The target is an ATP-binding protein from Microbacterium, possibly a single domain of it: MEIRIGIANTGRELNFETSESAETVRASVAKALDASASHVSFADSKGNSYIVPTASLAYVELGTEEARRIGFVG

The starting binder is an antibody Fv: VH: QVQLVQSGAEVKKPGASVKVSCKASGYTFTRDAINWVRQAPRQGLEWMGMIIPNLDLARYAQKFKDRVTMTRDTSTSTVYMELSSLRSEDTAVYYCARYGRDPGTGKFKAYWGQGTLVTVSS VL: DIVMTQTPLSLSVTPGQPASISCRSSESLLYIDDDYLLYWYLHKPGQPPQLLIYLASDRASGVPDRFSGSGSGTDFTLKISRVEAEDVGVYYCMQNFSSSETFGGGTKVEIK

The two are predicted to dock like this:
Amino acid sequence: MEIRIGIANTGRELNFETSESAETVRASVAKALDASASHVSFADSKGNSYIVPTASLAYVELGTEEARRIGFVG
Amino acid sequence: QVQLVQSGAEVKKPGASVKVSCKASGYTFTRDAINWVRQAPRQGLEWMGMIIPNLDLARYAQKFKDRVTMTRDTSTSTVYMELSSLRSEDTAVYYCARYGRDPGTGKFKAYWGQGTLVTVSS
Amino acid sequence: DIVMTQTPLSLSVTPGQPASISCRSSESLLYIDDDYLLYWYLHKPGQPPQLLIYLASDRASGVPDRFSGSGSGTDFTLKISRVEAEDVGVYYCMQNFSSSETFGGGTKVEIK
């Protein structure tokens, strides 16, 4: 499943394949925010990590619907 | 054009709550984080937290964590900041803000609401 | 939280003269691709804050080229090559590298 992560303050978008569900990804972000973590980590299907500052996280889009919205960074 | 329009000024007594709204227009509401920043008289800018409307998740500055709640309504493209247990020190102008690229220039720009004065007095 | 320290606390500048404001962070603000998550704002009385510089050195949309930002790591500078009357206000540096945004204490710029 494709994942797109918007980084508001840089205008960047991370784009990679994930094996995780939308609910698992949302829960991971919620856990990081609740723990006051400075960064949130995302993994691709190959196990690579992508680290985003929580203060800069603007959106997380998953699946085919989110794929058609690429380039909408704020 | 991108706009953030906030609710009007409020006068509150200590111990009350205030809920400030911020209505967004001119961009994709779910493609943005909305930050809340305040400035008390003769003080600097102070970040209170942010909400990610796409996920309906918020993160709060440690100072406000027990008293602030940020919510959103996607049907009206509006975010809300509610601050409870108000004290005189909470008298400030409260701003909502977002960042994005200007479609005309492609350069980064910050978009701020007009500010909402909240006065806490007995 | 990352502590942001600005100097000086205030500047009084003759119109047309340059001004320089320093900001130091308690931790490096380097993210990826040499991006420093450091921002400069101008706050004029009665107006919302205005973004001047993003990513340490990039001018925001609509900002005159007399404003420039520089620096790396923990040390950053905002320069105004020729101060004009409209530049009066309080300047803030801000970071969003960590779990929260933090602002410097501000530098008030006035015309002599």
């Amino acid at each position: 499943m494709e994942i797109r992560i918007g980084i508001a303050n840089t205008g960047r978008e991370l784009n990679f394949e994930t094996s995780e569900s939308a609910e698992t990804v949302r829960a991971s972000v919620a856990k990081a925010l609740d723990a006051s973590a400075s960064h949130v980590s995302f993994a691709d299907s190959k196990g690579n990590s992508y680290i985003v500052p929580t203060a800069s996280l603007a959106y997380v889009e998953l699946g085919t619907e989110e794929a058609r919205r690429i380039g909408f960074v704020g | 054009q991108v706009q953030l329009v906030q609710s009007g000024a409020e006068v509150k007594k200590p111990g009350a709550s205030v809920k400030v709204s911020c209505k967004a227009s001119g961009y994709t509401f779910t493609r943005d984080a909305i930050n809340w920043v305040r400035q008390a008289p003769r003080q600097g800018l102070e970040w209170m937290g942010m909400i990610i409307p796409n996920l309906d998740l918020a993160r709060y500055a440690q100072k406000f964590k027990d008293r602030v709640t940020m919510t959103r309504d996607t049907s009206t493209s509006t975010v809300y900041m509610e601050l409870s247990s108000l004290r005189s020190e909470d008298t400030a102008v409260y701003y909502c803000a977002r960042y994005g690229r200007d479609p005309g220039t492609g350069k980064f720009k910050a978009y701020w609401g007009q500010g909402t004065l909240v006065t806490v007095s007995s | 939280d990352i502590v942001m320290t600005q100097t000086p606390l205030s500047l009084s500048v003759t119109p047309g003269q340059p001004a320089s404001i320093s900001c130091r962070s308690s931790e490096s603000l380097l993210y990826i691709d040499d991006d420093y998550l450091l921002y400069w704002y101008l706050h004029k009385p009665g107006q919302p804050p205005q973004l001047l510089i993003y990513l340490a050195s990039d001018r925001a949309s609509g900002v005159p080229d007399r404003f420039s930002g520089s620096g790396s790591g923990t040390d950053f500078t905002l320069k105004i090559s020729r101060v004009e009357a409209e530049d009066v206000g309080v300047y803030y540096c801000m970071q969003n590298f960590s779990s929260s945004e933090t602002f410097g204490g501000g530098t008030k710029v006035e015309i002599k």

The site spans the target's Asn9–Arg12 loop, a helix bearing Arg26, Val29 and Leu33, and the stretch from Ile51 to Glu61. CDR-H2 lies against the helix, while CDR-H3 and the light chain meet the loop. Numbering is sequential along each chain, and antibody residues are marked heavy-chain or light-chain. All structures and binding effects here are computed, not measured. Each mutant is compared with its parent, the best design so far.

What is the predicted verdict on heavy-chain Arg59→Leu + light-chain Ser99→Thr?

Detrimental, so the parent stays. The CDR-H2 arginine hydrogen-bonds to the backbone of target Leu33 and Ser36, which a leucine side chain cannot do, while the CDR-L3 serine only grazes the target. Losing those bonds may matter, but the mutant yields no reliable structure.

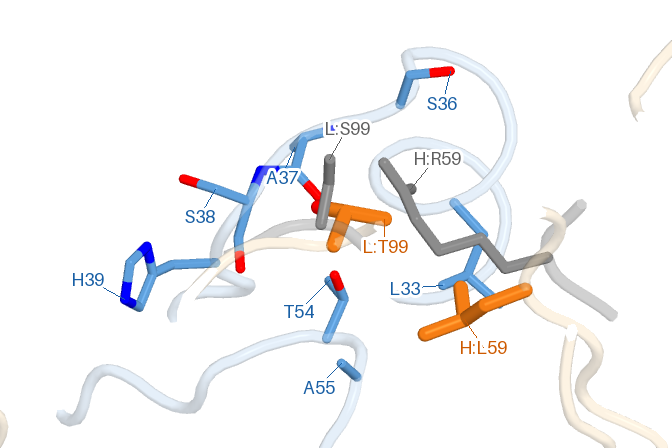
Heavy-chain Arg59→Leu + light-chain Ser99→Thr overlaid on the parent's pose near target Leu33 and Ser36, with old side chains gray, new ones orange and target residues blue. The close-ups each come from a single predicted structure, whose polar contacts are dashed; only those that persist from model to model count as bonds in the text.

Is modelled binding preserved, improved or reduced following heavy-chain Arg101→Glu + light-chain Phe97→His?

Preserved, and neither change is kept. The CDR-H3 arginine has little contact to lose. In CDR-L3, histidine only brushes target His39, where phenylalanine packed. Light-chain Asp33 also loses its salt bridge to target Arg12, without evident net cost.

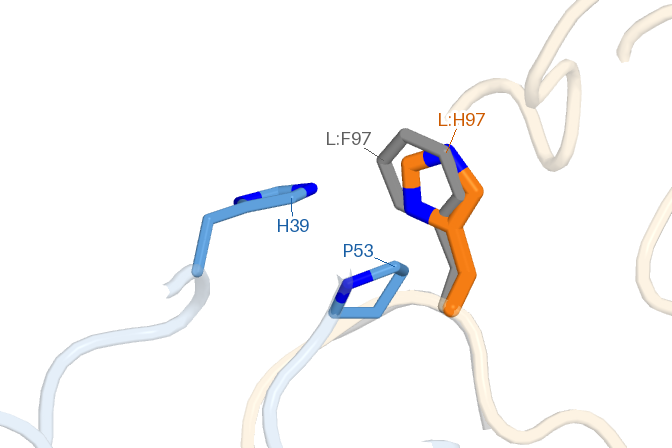
Light-chain Phe97→His beside target His39 and Pro53.

What is the expected affinity change for heavy-chain Phe108→Gln?

An increase, making this the parent. The CDR-H3 phenylalanine rests against target Asn9, Thr10 and Gly11, and glutamine keeps the first two. An amide probably suits this polar loop better than an aromatic ring, though no new hydrogen bond appears.

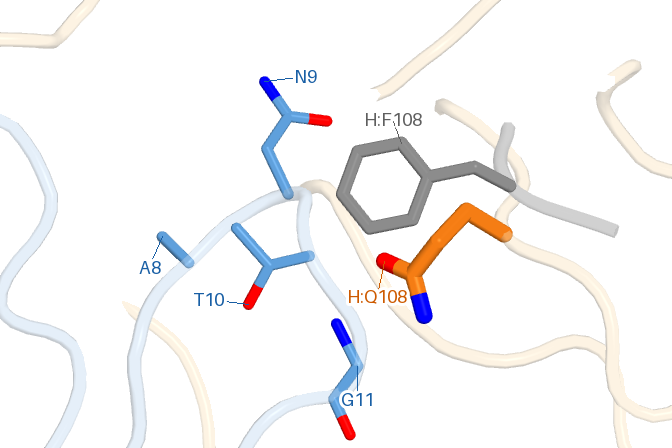
Heavy-chain Phe108→Gln beside target Asn9, Thr10 and Gly11.

How does heavy-chain Leu55→Val + light-chain Tyr31→Phe look for binding?

Very poor: predicted binding falls sharply, and the parent stands. The CDR-H2 leucine nestles against target Val29, Val60 and Phe72, and the CDR-L1 tyrosine hydrogen-bonds to the backbone of target Ile51. Valine's shorter reach and phenylalanine's missing hydroxyl could each hurt, but there is no dependable model to inspect.

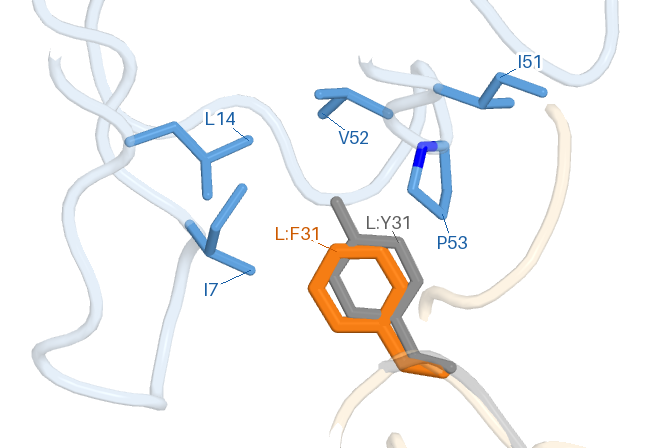
Light-chain Tyr31→Phe among target Ile7, Ile51 and Pro53.

And the computed verdict on heavy-chain Leu55→Gln + heavy-chain Tyr99→Gln?

Strongly detrimental, and both are dropped. Polar glutamine seems ill suited to the leucine's hydrophobic patch, and CDR-H3 gives up the ring that lies against target Asn9. The mutant's placement is uncertain, so both explanations are inferences.

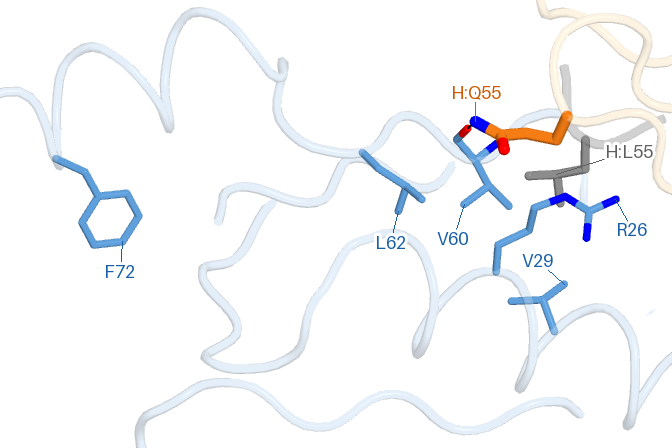
Heavy-chain Leu55→Gln near target Val29, Val60 and Phe72.

Does predicted binding hold, improve or decline with heavy-chain Ala33→Ser + light-chain Asn96→Ser + light-chain Ser98→Gly?

It improves, and all three carry forward. Light-chain Ser96 hydrogen-bonds to target Ser56 through both side chain and backbone, where the parent's asparagine simply packed. Light-chain Gly98 retains the backbone bond to target Ala55, and heavy-chain Ser33 remains a marginal contact. Light-chain Tyr39 also gains a bond to the backbone of target Asn9. Better polar pairing may explain the gain, but no single change can claim it.

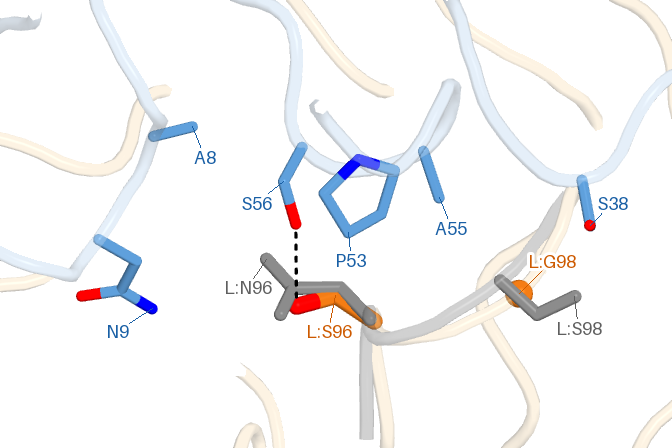
Light-chain Asn96→Ser + light-chain Ser98→Gly near target Ala55 and Ser56.

What should happen to affinity with heavy-chain Arg59→Gly + light-chain Tyr54→Arg?

A large predicted decrease, so neither stays. Glycine removes the side chain lying against target Leu33 and Ser36, while the other change puts a charge at a framework position that hardly reaches target Asn9. No trustworthy complex emerges to show which matters.

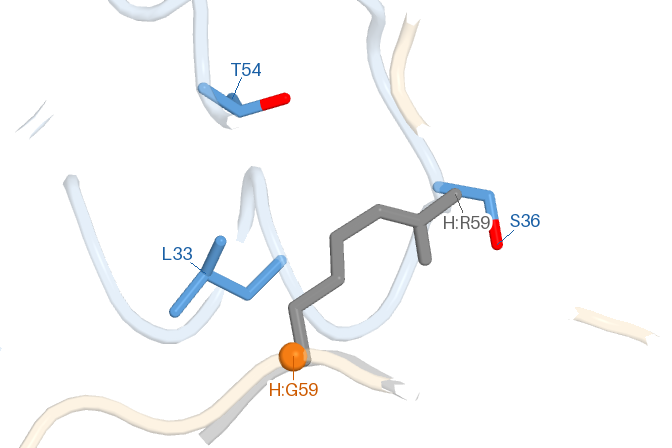
Heavy-chain Arg59→Gly overlaid on the parent's pose near target Leu33, Ser36 and Thr54.

How do the prospects look for heavy-chain Asn54→Ser + heavy-chain Gly104→Arg?

Promising: modelled binding improves, and this becomes the parent. Serine keeps asparagine's contact with target Tyr59 and its bond to the backbone of target Val60. Neither residue at the CDR-H3 position steadily touches the target. Heavy-chain Ser33 now forms a backbone-to-backbone bond with target Ala58, perhaps because the smaller CDR-H2 side chain allows a closer approach, though the changes are not tested separately.

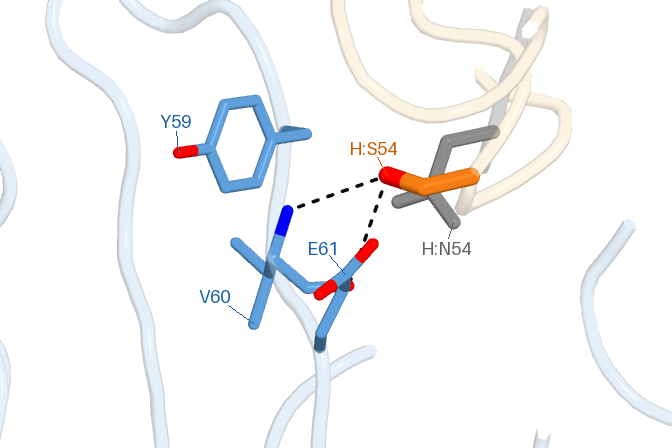
Heavy-chain Asn54→Ser beside target Tyr59, Val60 and Glu61.

What verdict does the prediction give heavy-chain Ile52→Phe + heavy-chain Arg59→Lys?

Highly detrimental, leaving the parent in place. Phenylalanine extends beyond isoleucine's partner, target Leu57, to target Leu33 and Ala58. Lysine keeps the charge but loses target Ser36, and heavy-chain Ser54 slips off target Tyr59. The bulky ring may be displacing its neighbours, or lysine may be a poor substitute.

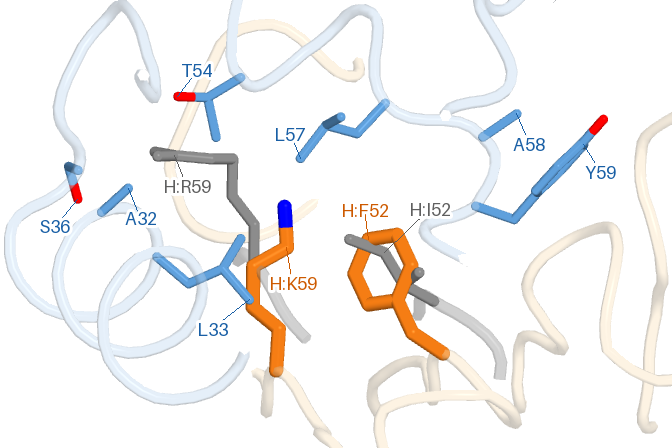
Heavy-chain Ile52→Phe + heavy-chain Arg59→Lys near target Leu33, Ser36 and Leu57.

Is computed binding preserved, improved or reduced after light-chain Tyr31→Val + light-chain Leu55→Thr?

Greatly reduced, and both are discarded. Tyrosine covers target Ile7, Ile51 and Pro53, whereas valine reaches only the proline and loses the hydrogen bond. In CDR-L2, threonine still meets target Thr10 as leucine did. The tyrosine is the more visible loss, but either change could contribute.

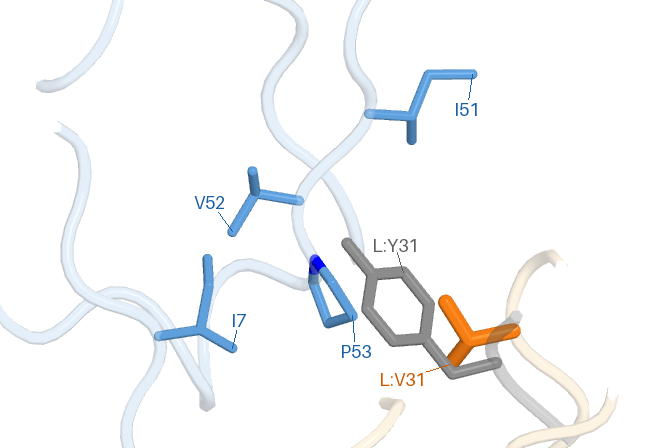
Light-chain Tyr31→Val among target Ile7, Ile51 and Pro53.

What affinity change is expected from light-chain Glu101→Val?

None to speak of, so the parent remains. Both side chains merely skim target Ala55, suggesting that this CDR-L3 charge contributes little.

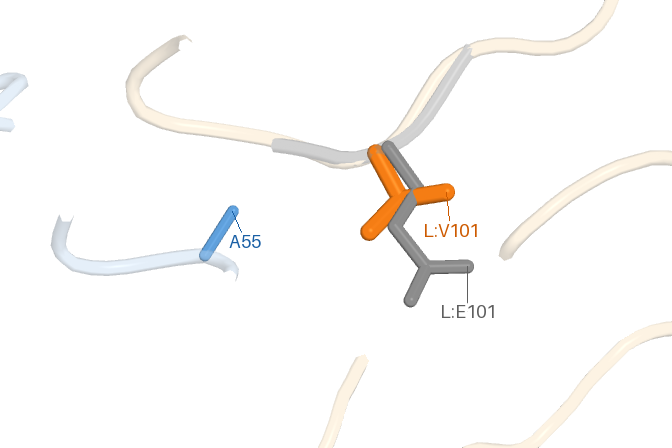
Light-chain Glu101→Val beside target Ala55.

How does heavy-chain Asp32→Ser + light-chain Glu101→Val look for binding?

Promising: predicted binding improves, and both join the parent. Since the valine alone is neutral, the CDR-H1 serine appears responsible, by itself or in combination. Like the aspartate, it only grazes target Ala58 and Tyr59, so the contacts do not explain the gain.

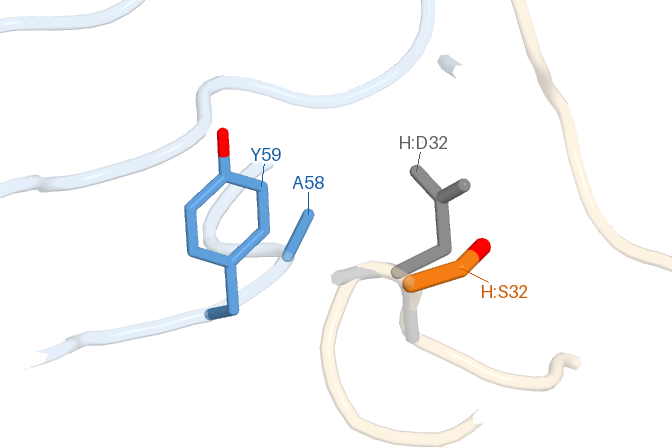
Heavy-chain Asp32→Ser beside target Ala58 and Tyr59.

The modelled verdict on heavy-chain Met50→Asn + light-chain Ser99→Thr?

Detrimental, and neither is adopted. Asparagine largely gives up methionine's packing against target Ala55, and light-chain Gly98 loses its backbone bond to that same residue. Threonine adds target Ser38 to serine's contact with target Ser36, apparently too little to compensate.

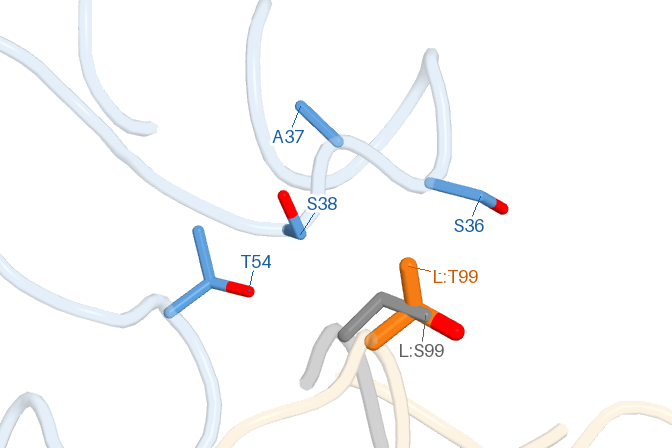
Light-chain Ser99→Thr near target Ser36 and Ser38.

Does binding hold, improve or decline following heavy-chain Arg101→Phe + light-chain Gly98→Pro?

It is predicted to decline steeply, so the parent stays. The arginine touches target Gly74 in this parent, while phenylalanine finds no steady partner. Proline keeps the bond to target Ala55 and adds contacts with target Ser38 and Thr54, but light-chain Tyr31 loses its packing against target Ile7 and Ile51. A stiffer CDR-L3 may gain locally at CDR-L1's expense.

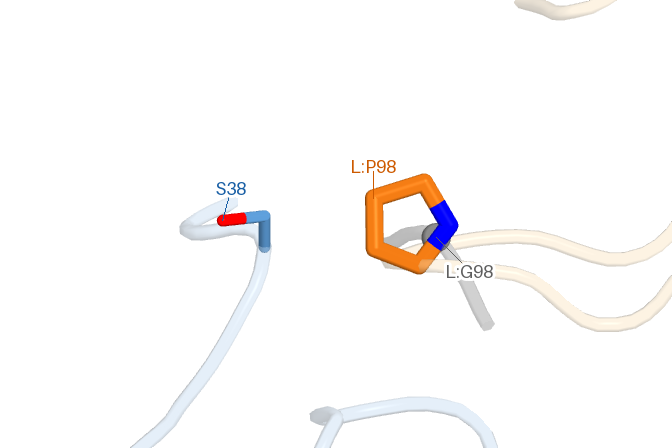
Light-chain Gly98→Pro beside target Ser38.

What is the expected effect on affinity of light-chain Leu55→Asp?

A large decrease, so leucine is retained. Aspartate still touches target Thr10, but light-chain Tyr39 and Gly98 lose their bonds to target Asn9 and Ala55, respectively. Partly burying an unpaired charge probably costs energy and shifts the light chain.

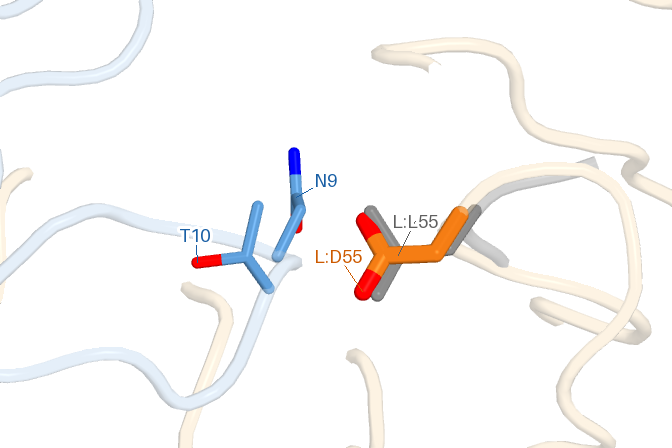
Light-chain Leu55→Asp beside target Asn9 and Thr10.

How does binding look with light-chain Tyr31→Phe + light-chain Ser96→Gly?

Poor: it deteriorates in the model, and the parent stands. Phenylalanine keeps target Ile7 and Pro53 but loses both packing and bonding to target Ile51. Glycine holds target Ser56 through its backbone alone. Each change removes a hydrogen-bonding hydroxyl, a plausible cause.

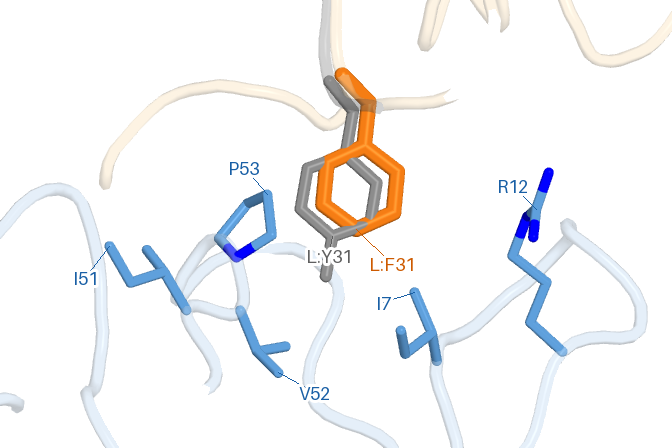
Light-chain Tyr31→Phe near target Ile7, Arg12, Ile51 and Pro53.

Which design comes out best?

The one combining heavy-chain Asp32→Ser + Ala33→Ser + Asn54→Ser + Gly104→Arg + Phe108→Gln with light-chain Asn96→Ser + Ser98→Gly + Glu101→Val. It is predicted to bind far better than the start, with a confidently modelled interface.

Its sequence is: VH: QVQLVQSGAEVKKPGASVKVSCKASGYTFTRSSINWVRQAPRQGLEWMGMIIPSLDLARYAQKFKDRVTMTRDTSTSTVYMELSSLRSEDTAVYYCARYGRDPRTGKQKAYWGQGTLVTVSS VL: DIVMTQTPLSLSVTPGQPASISCRSSESLLYIDDDYLLYWYLHKPGQPPQLLIYLASDRASGVPDRFSGSGSGTDFTLKISRVEAEDVGVYYCMQSFGSSVTFGGGTKVEIK

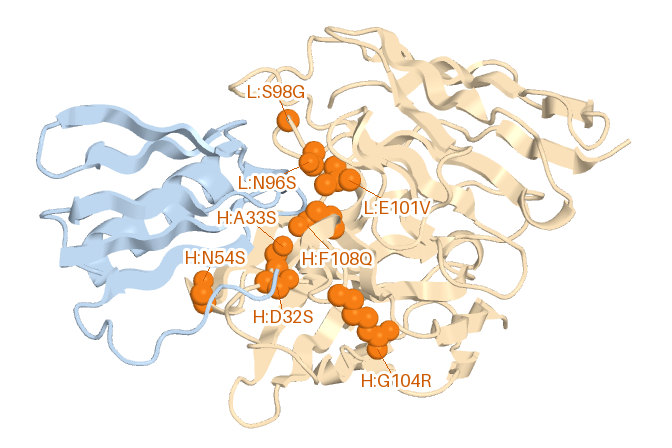
The whole final complex, with the target pale blue, the binder pale orange and side chains that differ from the start as orange spheres.

What does this target want from a binder?

The predictions favor medium-sized hydrophobic side chains in CDR-H2: heavy-chain Met50 against target Ala55, heavy-chain Ile52 against target Leu57, and heavy-chain Leu55 and Leu57 along the helix, with heavy-chain Arg59 beside them. Light-chain Tyr31 supplies both ring and hydroxyl around target Ile51, and light-chain Leu55 covers target Thr10. Salt bridges join heavy-chain Arg31 to target Glu61, and light-chain Asp33 and Asp35 to target Arg12.

Along target Ala55–Val60, the predictions favor small residues that hydrogen-bond through side chain or backbone: heavy-chain Ser33 and Ser54, and light-chain Ser96 and Gly98. They also prefer polar heavy-chain Gln108 beside target Asn9, and serine over aspartate at heavy-chain 32.

The clearest thing to avoid is aspartate at light-chain 55. Mutants that shrink or polarize the hydrophobic contacts, enlarge heavy-chain Ile52, replace heavy-chain Arg59 or light-chain Tyr31, or put proline at light-chain 98 are also predicted to bind worse, though that evidence comes from paired changes.